A minibinder against the small subunit of Paenibacillus acetolactate synthase

The binder covered a surface of the acetolactate synthase small subunit from Paenibacillus where a helix lay beside an exposed strand edge. Hydrophobic side chains lined the seam between them, and the connecting loop offered polar backbone groups.

Target sequence: MSAAPLSAAKPRNRQDAEESTLFSLLAADSPGVLQRVCALLSRRGINIDSIAVGGSERSGFSRITLQTARDVHAAPTQIAHQLDKLIDVLDIANLPPQAAIQREIALIRLEACEAAISRVQQLSAGGRCELVSASSAALLLQMSGEPRRIDELLRELAPHVRQVTRSGMIAALPEQ

Starting binder, 67 residues: SRRRRRVRRLQNAIFEILSDYLEEHADDMPPLNIYLDEDEDGNLRMTLEIDVDGELTVFTVEAPADD

The two are predicted to dock like this:
Amino acid sequence: MSAAPLSAAKPRNRQDAEESTLFSLLAADSPGVLQRVCALLSRRGINIDSIAVGGSERSGFSRITLQTARDVHAAPTQIAHQLDKLIDVLDIANLPPQAAIQREIALIRLEACEAAISRVQQLSAGGRCELVSASSAALLLQMSGEPRRIDELLRELAPHVRQVTRSGMIAALPEQ
Amino acid sequence: SRRRRRVRRLQNAIFEILSDYLEEHADDMPPLNIYLDEDEDGNLRMTLEIDVDGELTVFTVEAPADD
Repeated sequence: MSAAPLSAAKPRNRQDAEESTLFSLLAADSPGVLQRVCALLSRRGINIDSIAVGGSERSGFSRITLQTARDVHAAPTQIAHQLDKLIDVLDIANLPPQAAIQREIALIRLEACEAAISRVQQLSAGGRCELVSASSAALLLQMSGEPRRIDELLRELAPHVRQVTRSGMIAALPEQ
Repeated sequence: SRRRRRVRRLQNAIFEILSDYLEEHADDMPPLNIYLDEDEDGNLRMTLEIDVDGELTVFTVEAPADD
């Protein structure tokens, strides 16, 4: 089961988008790059909410999407400056969470029972998800969207969910 | 704060697991995801998901609320 964000019992670091900081790093694929980023975060006492690593527009480079927890002593520009000093980091941008488009894709496998099929039909009619595969054993759904909306879908499907694979959250500004 | 220190410990544990895993299994930077969760009781959990050649490996570290 995916470790989607839990309920709102802990408000300040995860639930207040204006108090968190989102970064997009373009970093070389070489061994040790991510370890050096993580070591810097640990050394500077920068807690994270999430890190996602995937491909980028440039061959030999990965995109690291980093969401830091609010840190009362570290400004976003200082965090960006420190990460930019790493030799393997070619570029870094601080993305205002309110302006950034945040997206994730999930593949959700459900048991193939009548209740699950009925629920999927309701959700698909609303445009919330897409049925990718169906057999007597399982239904495979795809959803892309904001991580929060994927969390909502998973809660609605919870009794029937057998497996969830999530890409991790990525982000971009629609204009620069 | 106590929560900030608890998160720091989970994060350091996950980063160490990641470092060991990459050293043993990866020649480059594989797709991966790390994220923090907190439940209504204040229990914290940090999860690392790594995809090497289409095979997903998952590690989880937890800190109870009164830890």

The binder laid its first helix along this seam and paired its first strand with the target's edge. All structures and binding outcomes here were computed, and none was measured. Each trial applied one or more swaps to the template, meaning the best design so far.

1. Leu32Met underperformed the template by a wide predicted margin. In the binder's first strand, Leu32 had rested against target Leu34 and Val53 and shared a backbone hydrogen bond with Val53. With methionine, the binder could not be placed reliably. Both side chains are hydrophobic, so leucine's branched shape probably mattered, and it was retained.

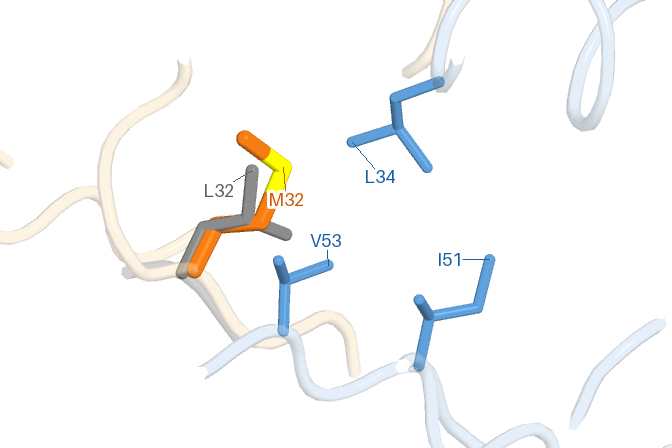
Leu32Met laid onto the template's pose, with the old side chain gray, the new one orange, and target Leu34, Ile51 and Val53 blue. Dashes in these pictures mark polar contacts in a single prediction; some don't hold up in repeat predictions, and the text doesn't count them.

2. Tyr35Arg pushed predicted binding upward and entered the template. The tyrosine, in the first strand, had only grazed target Asp49 and Ser50. Arginine lay against target Arg166 despite their like charges, while binder Asn33 gained contact with target Ala52 and hydrogen bonds to the backbone of Arg166 and Ser167. These neighboring gains may have outweighed the repulsion.

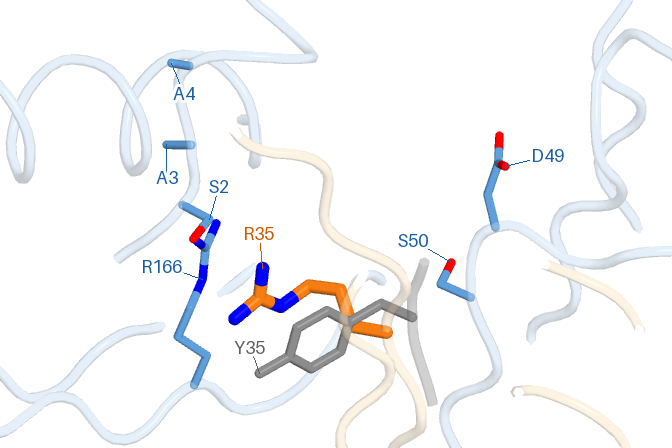
Tyr35Arg with target Asp49, Ser50 and Arg166.

3. Against the target, the form carrying Gln11Met and Leu22Met was predicted to perform far worse than the template. From the binder's helix, Gln11 had hydrogen-bonded to the backbone of target Ile46 and Ile48, and Leu22 had touched target Pro31 and Gln35. No dependable pose emerged, and both swaps were dropped. Methionine cannot replace an amide's hydrogen bonds, a plausible cause, although neither swap was tested alone.

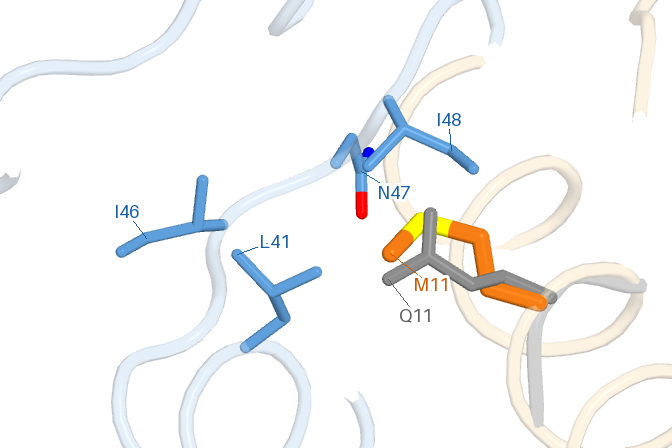
Gln11Met laid onto the template's pose, near target Ile46, Asn47 and Ile48.

4. When the binder took on Arg4Ala, the result was little change in predicted binding. Arg4, early in the helix, had formed a salt bridge with target Asp71. Alanine lost it but kept the backbone hydrogen bond to target Asn47, and binder Asp28 gained contact with target Asp29. The salt bridge appeared dispensable, but the template stayed unchanged.

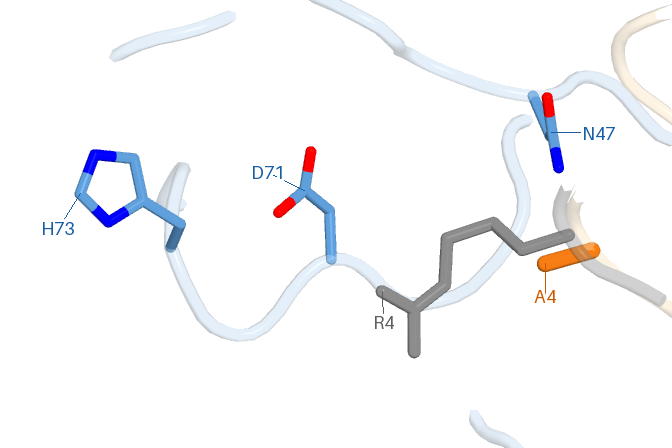
Arg4Ala with target Asn47, Asp71 and His73.

5. The pair Met29Ile and Pro30Met stood far below the template in the predictions and was discarded. In the binder's loop, Met29 had bonded backbone to backbone with target Asp29 and reached Val33, Leu34, Val53, Ser62 and Ile64. Binder Pro30 had scarcely met the target. The variant's placement was uncertain; branching near the backbone or losing proline's rigidity could each have disturbed the loop.

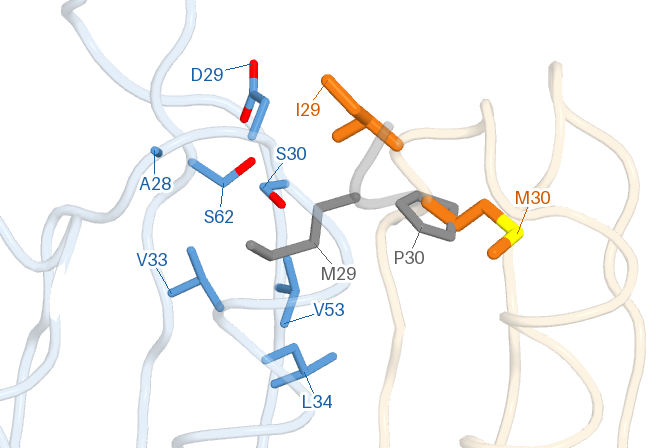
Met29Ile and Pro30Met laid onto the template's pose, near target Asp29, Val33, Leu34 and Val53.

6. Asp27Thr pushed predicted binding sharply downward and was not kept. This loop aspartate had only brushed target Pro31, and threonine found no lasting partner. Farther away, binder Arg35 lost its contact with target Arg166. These small changes did not explain so large a loss.

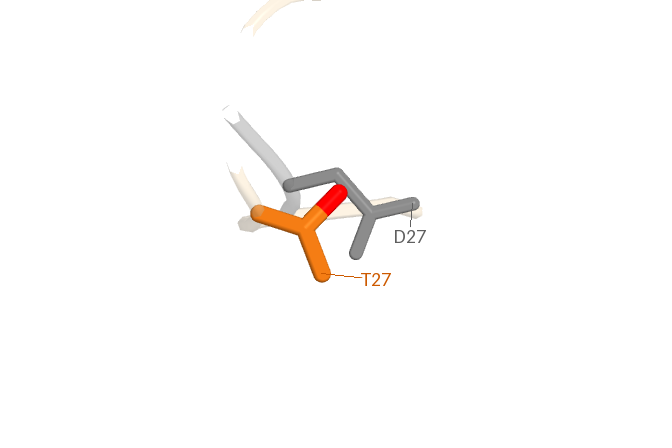
Asp27Thr, with the template laid onto the variant's pose.

7. The form combining Gln11Tyr, Arg35Asn, Leu36Lys and Glu38Arg performed far worse than the template in the modelling. Binder Gln11 had hydrogen-bonded to the target's loop, Arg35 had met target Arg166, and Leu36 had paired with target Asp49, while Glu38 had no regular partner. Without a trustworthy new pose, the loss could not be apportioned, and all four swaps were dropped.

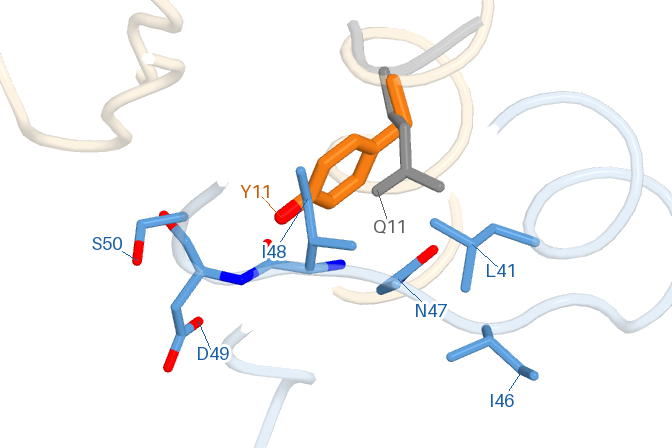
Gln11Tyr laid onto the template's pose, near target Leu41, Ile46, Asn47 and Ile48.

8. Taking on Asp28Lys and Glu38Val brought an improvement in predicted binding, and both were carried forward. Binder Asp28 had lightly touched target Asp29 and Pro31, whereas lysine settled against Asp29. Binder position 38 stayed clear of the target. Binder Arg4 gained a hydrogen bond to target His73, and binder Asn33 lost one to target Ser167. Replacing a negative charge beside an aspartate plausibly helped, though that swap was not isolated.

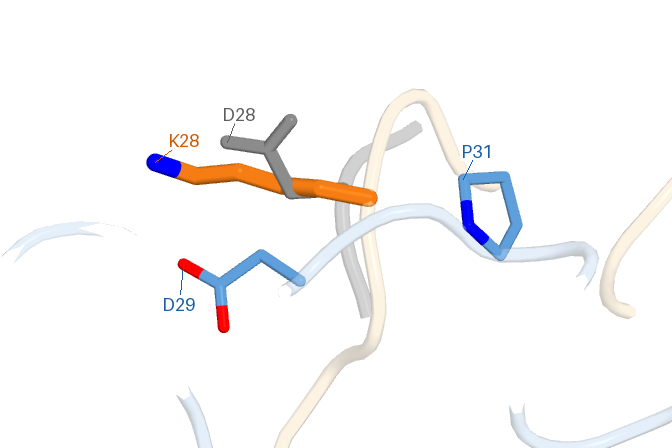
Asp28Lys with target Asp29 and Pro31.

9. Lys28Ser with Arg35Phe was predicted to underperform the template, which stayed as it was. Serine still contacted target Asp29, but phenylalanine left target Arg166 and merely skimmed Asp49 and Ser50. Binder Asn33 lost its hold on target Ala52 and Arg166, as did binder Leu56 on target Thr165. The resemblance to the original tyrosine suggested that aromatic rings suited position 35 poorly, although serine may have contributed.

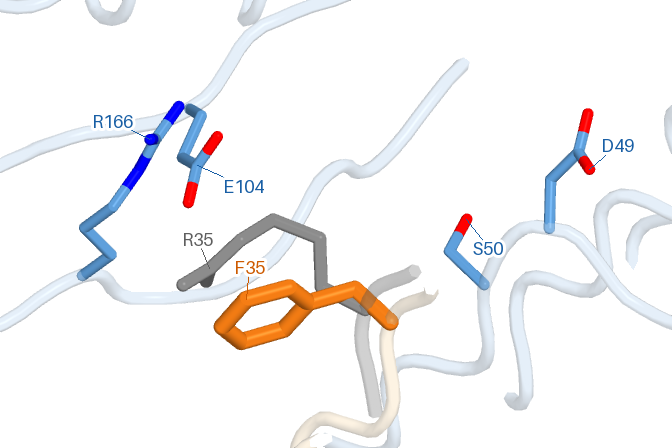
Arg35Phe with target Asp49, Ser50, Glu104 and Arg166.

10. Arg8Gln and Arg35Glu together moved predicted binding essentially nowhere, and neither was adopted. Glutamine loosened the helix's contact with target Gly45, and binder Arg4 lost its bond to target His73. Glutamate exchanged one like-charged neighbor, target Arg166, for another, Glu104. With both charges nearby, this patch may have had little preference for either sign.

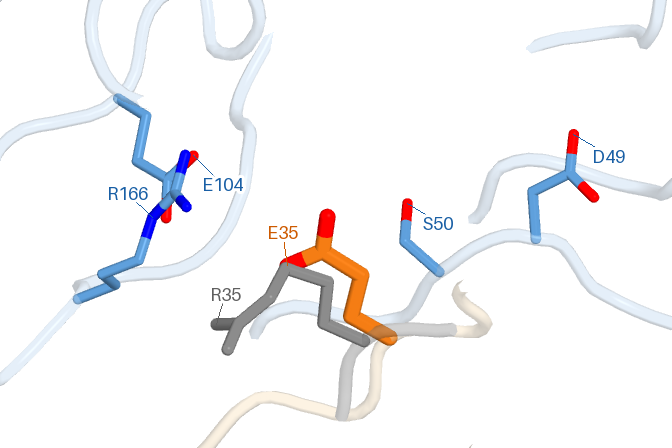
Arg35Glu with target Asp49, Ser50, Glu104 and Arg166.

11. Against the target, the form with Arg8Met, Ser19Gly, Met29Leu and Thr60Ser was predicted to perform better than the template, and replaced it. Binder Met8 lay across target Gly45, Ile46 and Asn47, where arginine had covered only Gly45. Binder Leu29 gave up target Ser62 and Ile64 but kept Val33, Leu34, Val53 and the backbone bond to Asp29. Binder position 19 remained marginal and position 60 stayed out of contact. Broader packing by Met8 was a possible source of the gain, but the credit belonged to the set.

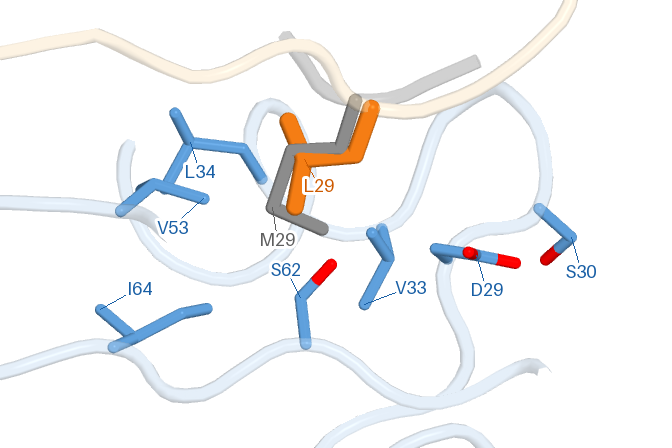
Met29Leu with target Asp29, Val33, Leu34, Val53, Ser62 and Ile64.

12. When the binder took on Arg4Ala and Glu40Asp, no appreciable change in binding was predicted. Alanine gave up arginine's hydrogen bond to the backbone of target Gly45, while its own backbone still bonded to target Asn47. Binder position 40, in a loop, engaged the target in neither form. The template was retained.

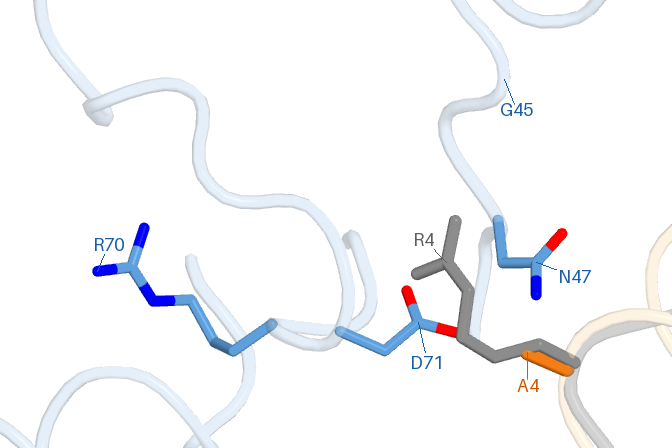
Arg4Ala with target Gly45, Asn47, Arg70 and Asp71.

13. Ile34Ser fell far short of the template in predicted binding and was rejected. Binder Ile34 had nestled against target Ile48 and Ile51 while pairing with the backbone of Ile51. The serine variant had no convincing placement. A small polar side chain probably left this hydrophobic patch uncovered, and it may also have supported the strand less well.

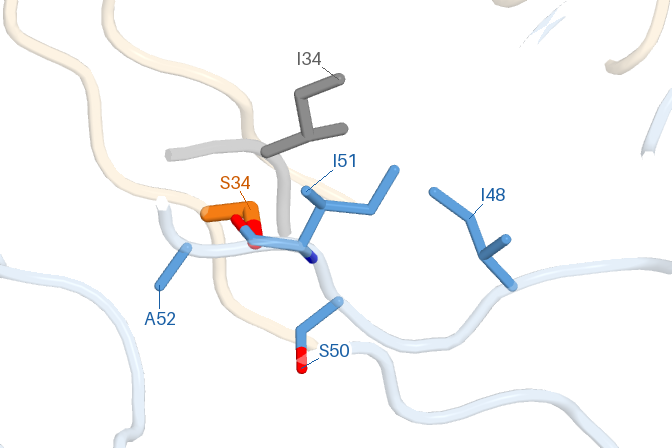
Ile34Ser laid onto the template's pose, near target Ile48 and Ile51.

14. Arg4Glu with Glu49Arg left predicted binding about level, and the template stood. Binder Glu4 kept the backbone bond to target Asn47 and lay against target Asp71 despite their like charges. Arg49, in the binder's second strand, made firmer contact with target Thr165 than glutamate had, while binder Ile34 lost touch with target Ile48. These effects were presumably small or offsetting.

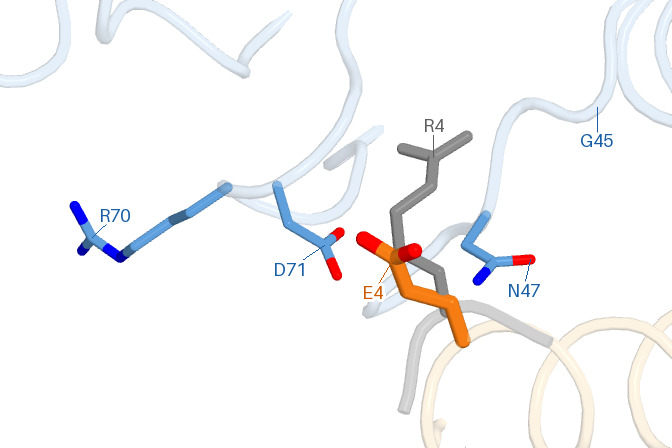
Arg4Glu with target Gly45, Asn47, Arg70 and Asp71.

15. The form bearing Arg4Ala, Ala13Glu, Val38Glu and Glu49Ser performed on a par with the template in the predictions and was not adopted. Binder Ala4 again preserved the backbone bond to target Asn47. Binder positions 13 and 38 had no steady partners before or after, and Ser49 shed only glancing contacts with target Thr165 and Arg166. Tolerance of the restored Glu38 hinted that Lys28 had mattered more in trial 8.

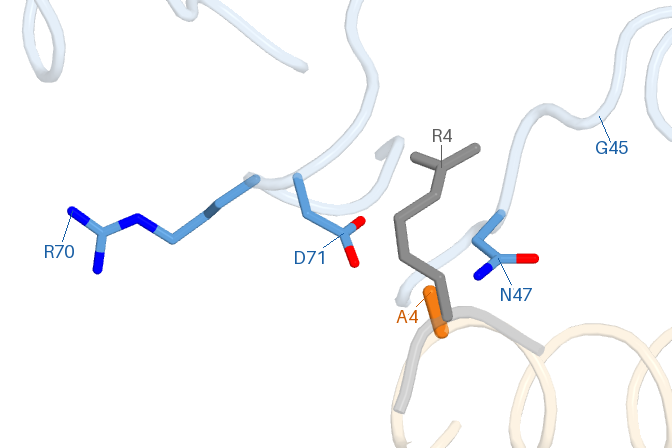
Arg4Ala with target Gly45, Asn47, Arg70 and Asp71.

16. Taking on Ile34Val produced no clear change in predicted binding, so isoleucine stayed. Valine lost side-chain contact with target Ile51 but kept the backbone bond to it and still leaned on target Ile48. Unlike serine, it preserved a branched, hydrophobic side chain suited to a strand, which apparently sufficed.

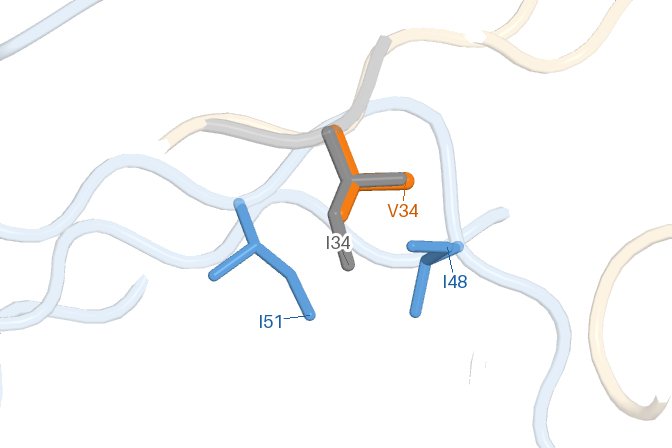
Ile34Val with target Ile48 and Ile51.

17. The set Asp27Thr, Leu29Val, Ile34Met and Leu36Phe underperformed the template in the predictions and was dropped. The backbone bonds survived, but binder Val29 no longer reached target Val33, Leu34 or Val53, and binder Met34 kept target Ile51 while losing Ile48. Binder Thr27 still grazed target Pro31, and Phe36 still met target Asp49. Reduced hydrophobic packing was a likely cost, although Asp27Thr had also fared badly alone.

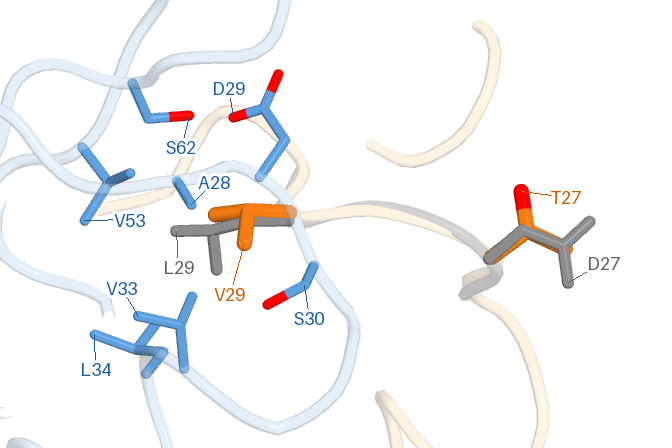
Leu29Val and Asp27Thr with target Asp29, Val33, Leu34 and Val53.

The best design came from trial 11, with a confidently modelled interface and far better predicted binding than the start. It carried Arg8Met, Ser19Gly, Asp28Lys, Met29Leu, Tyr35Arg, Glu38Val and Thr60Ser.

Final sequence: SRRRRRVMRLQNAIFEILGDYLEEHADKLPPLNIRLDVDEDGNLRMTLEIDVDGELTVFSVEAPADD

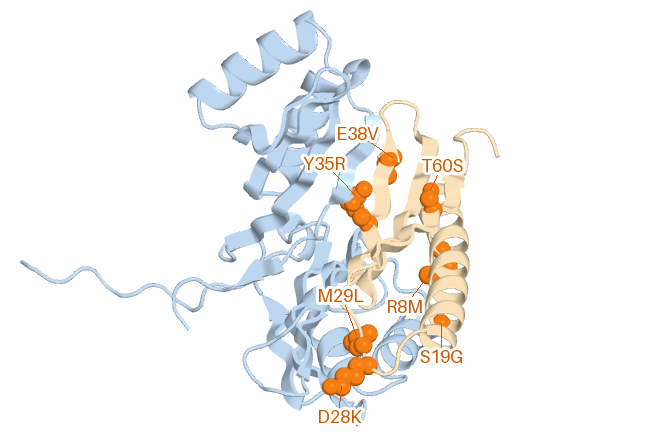
The whole final complex, with the target pale blue, the binder pale orange and side chains that differ from the start as orange spheres.

The predictions favored a binder whose strand positions 32, 34 and 36 paired with the backbone of target Val53, Ile51 and Asp49. Hydrophobic side chains supported that pairing: leucine at 32, isoleucine or valine at 34, and leucine or methionine at loop position 29. On the binder's helix, Gln11 supplied hydrogen bonds to the target's loop, while Asn12, Phe15 and Leu18 met the target's helix but were never varied. A flexible charged residue suited binder position 35, and Met8 and Lys28 were favored as parts of combined swaps. Positions 4, 13, 38, 40 and 49 tolerated change.

The predictions argued against methionine at binder position 32, serine at 34, threonine at 27 and aromatic rings at 35. Less certainly, because other swaps accompanied them, they also disfavored replacing Gln11 or placing isoleucine or valine at 29.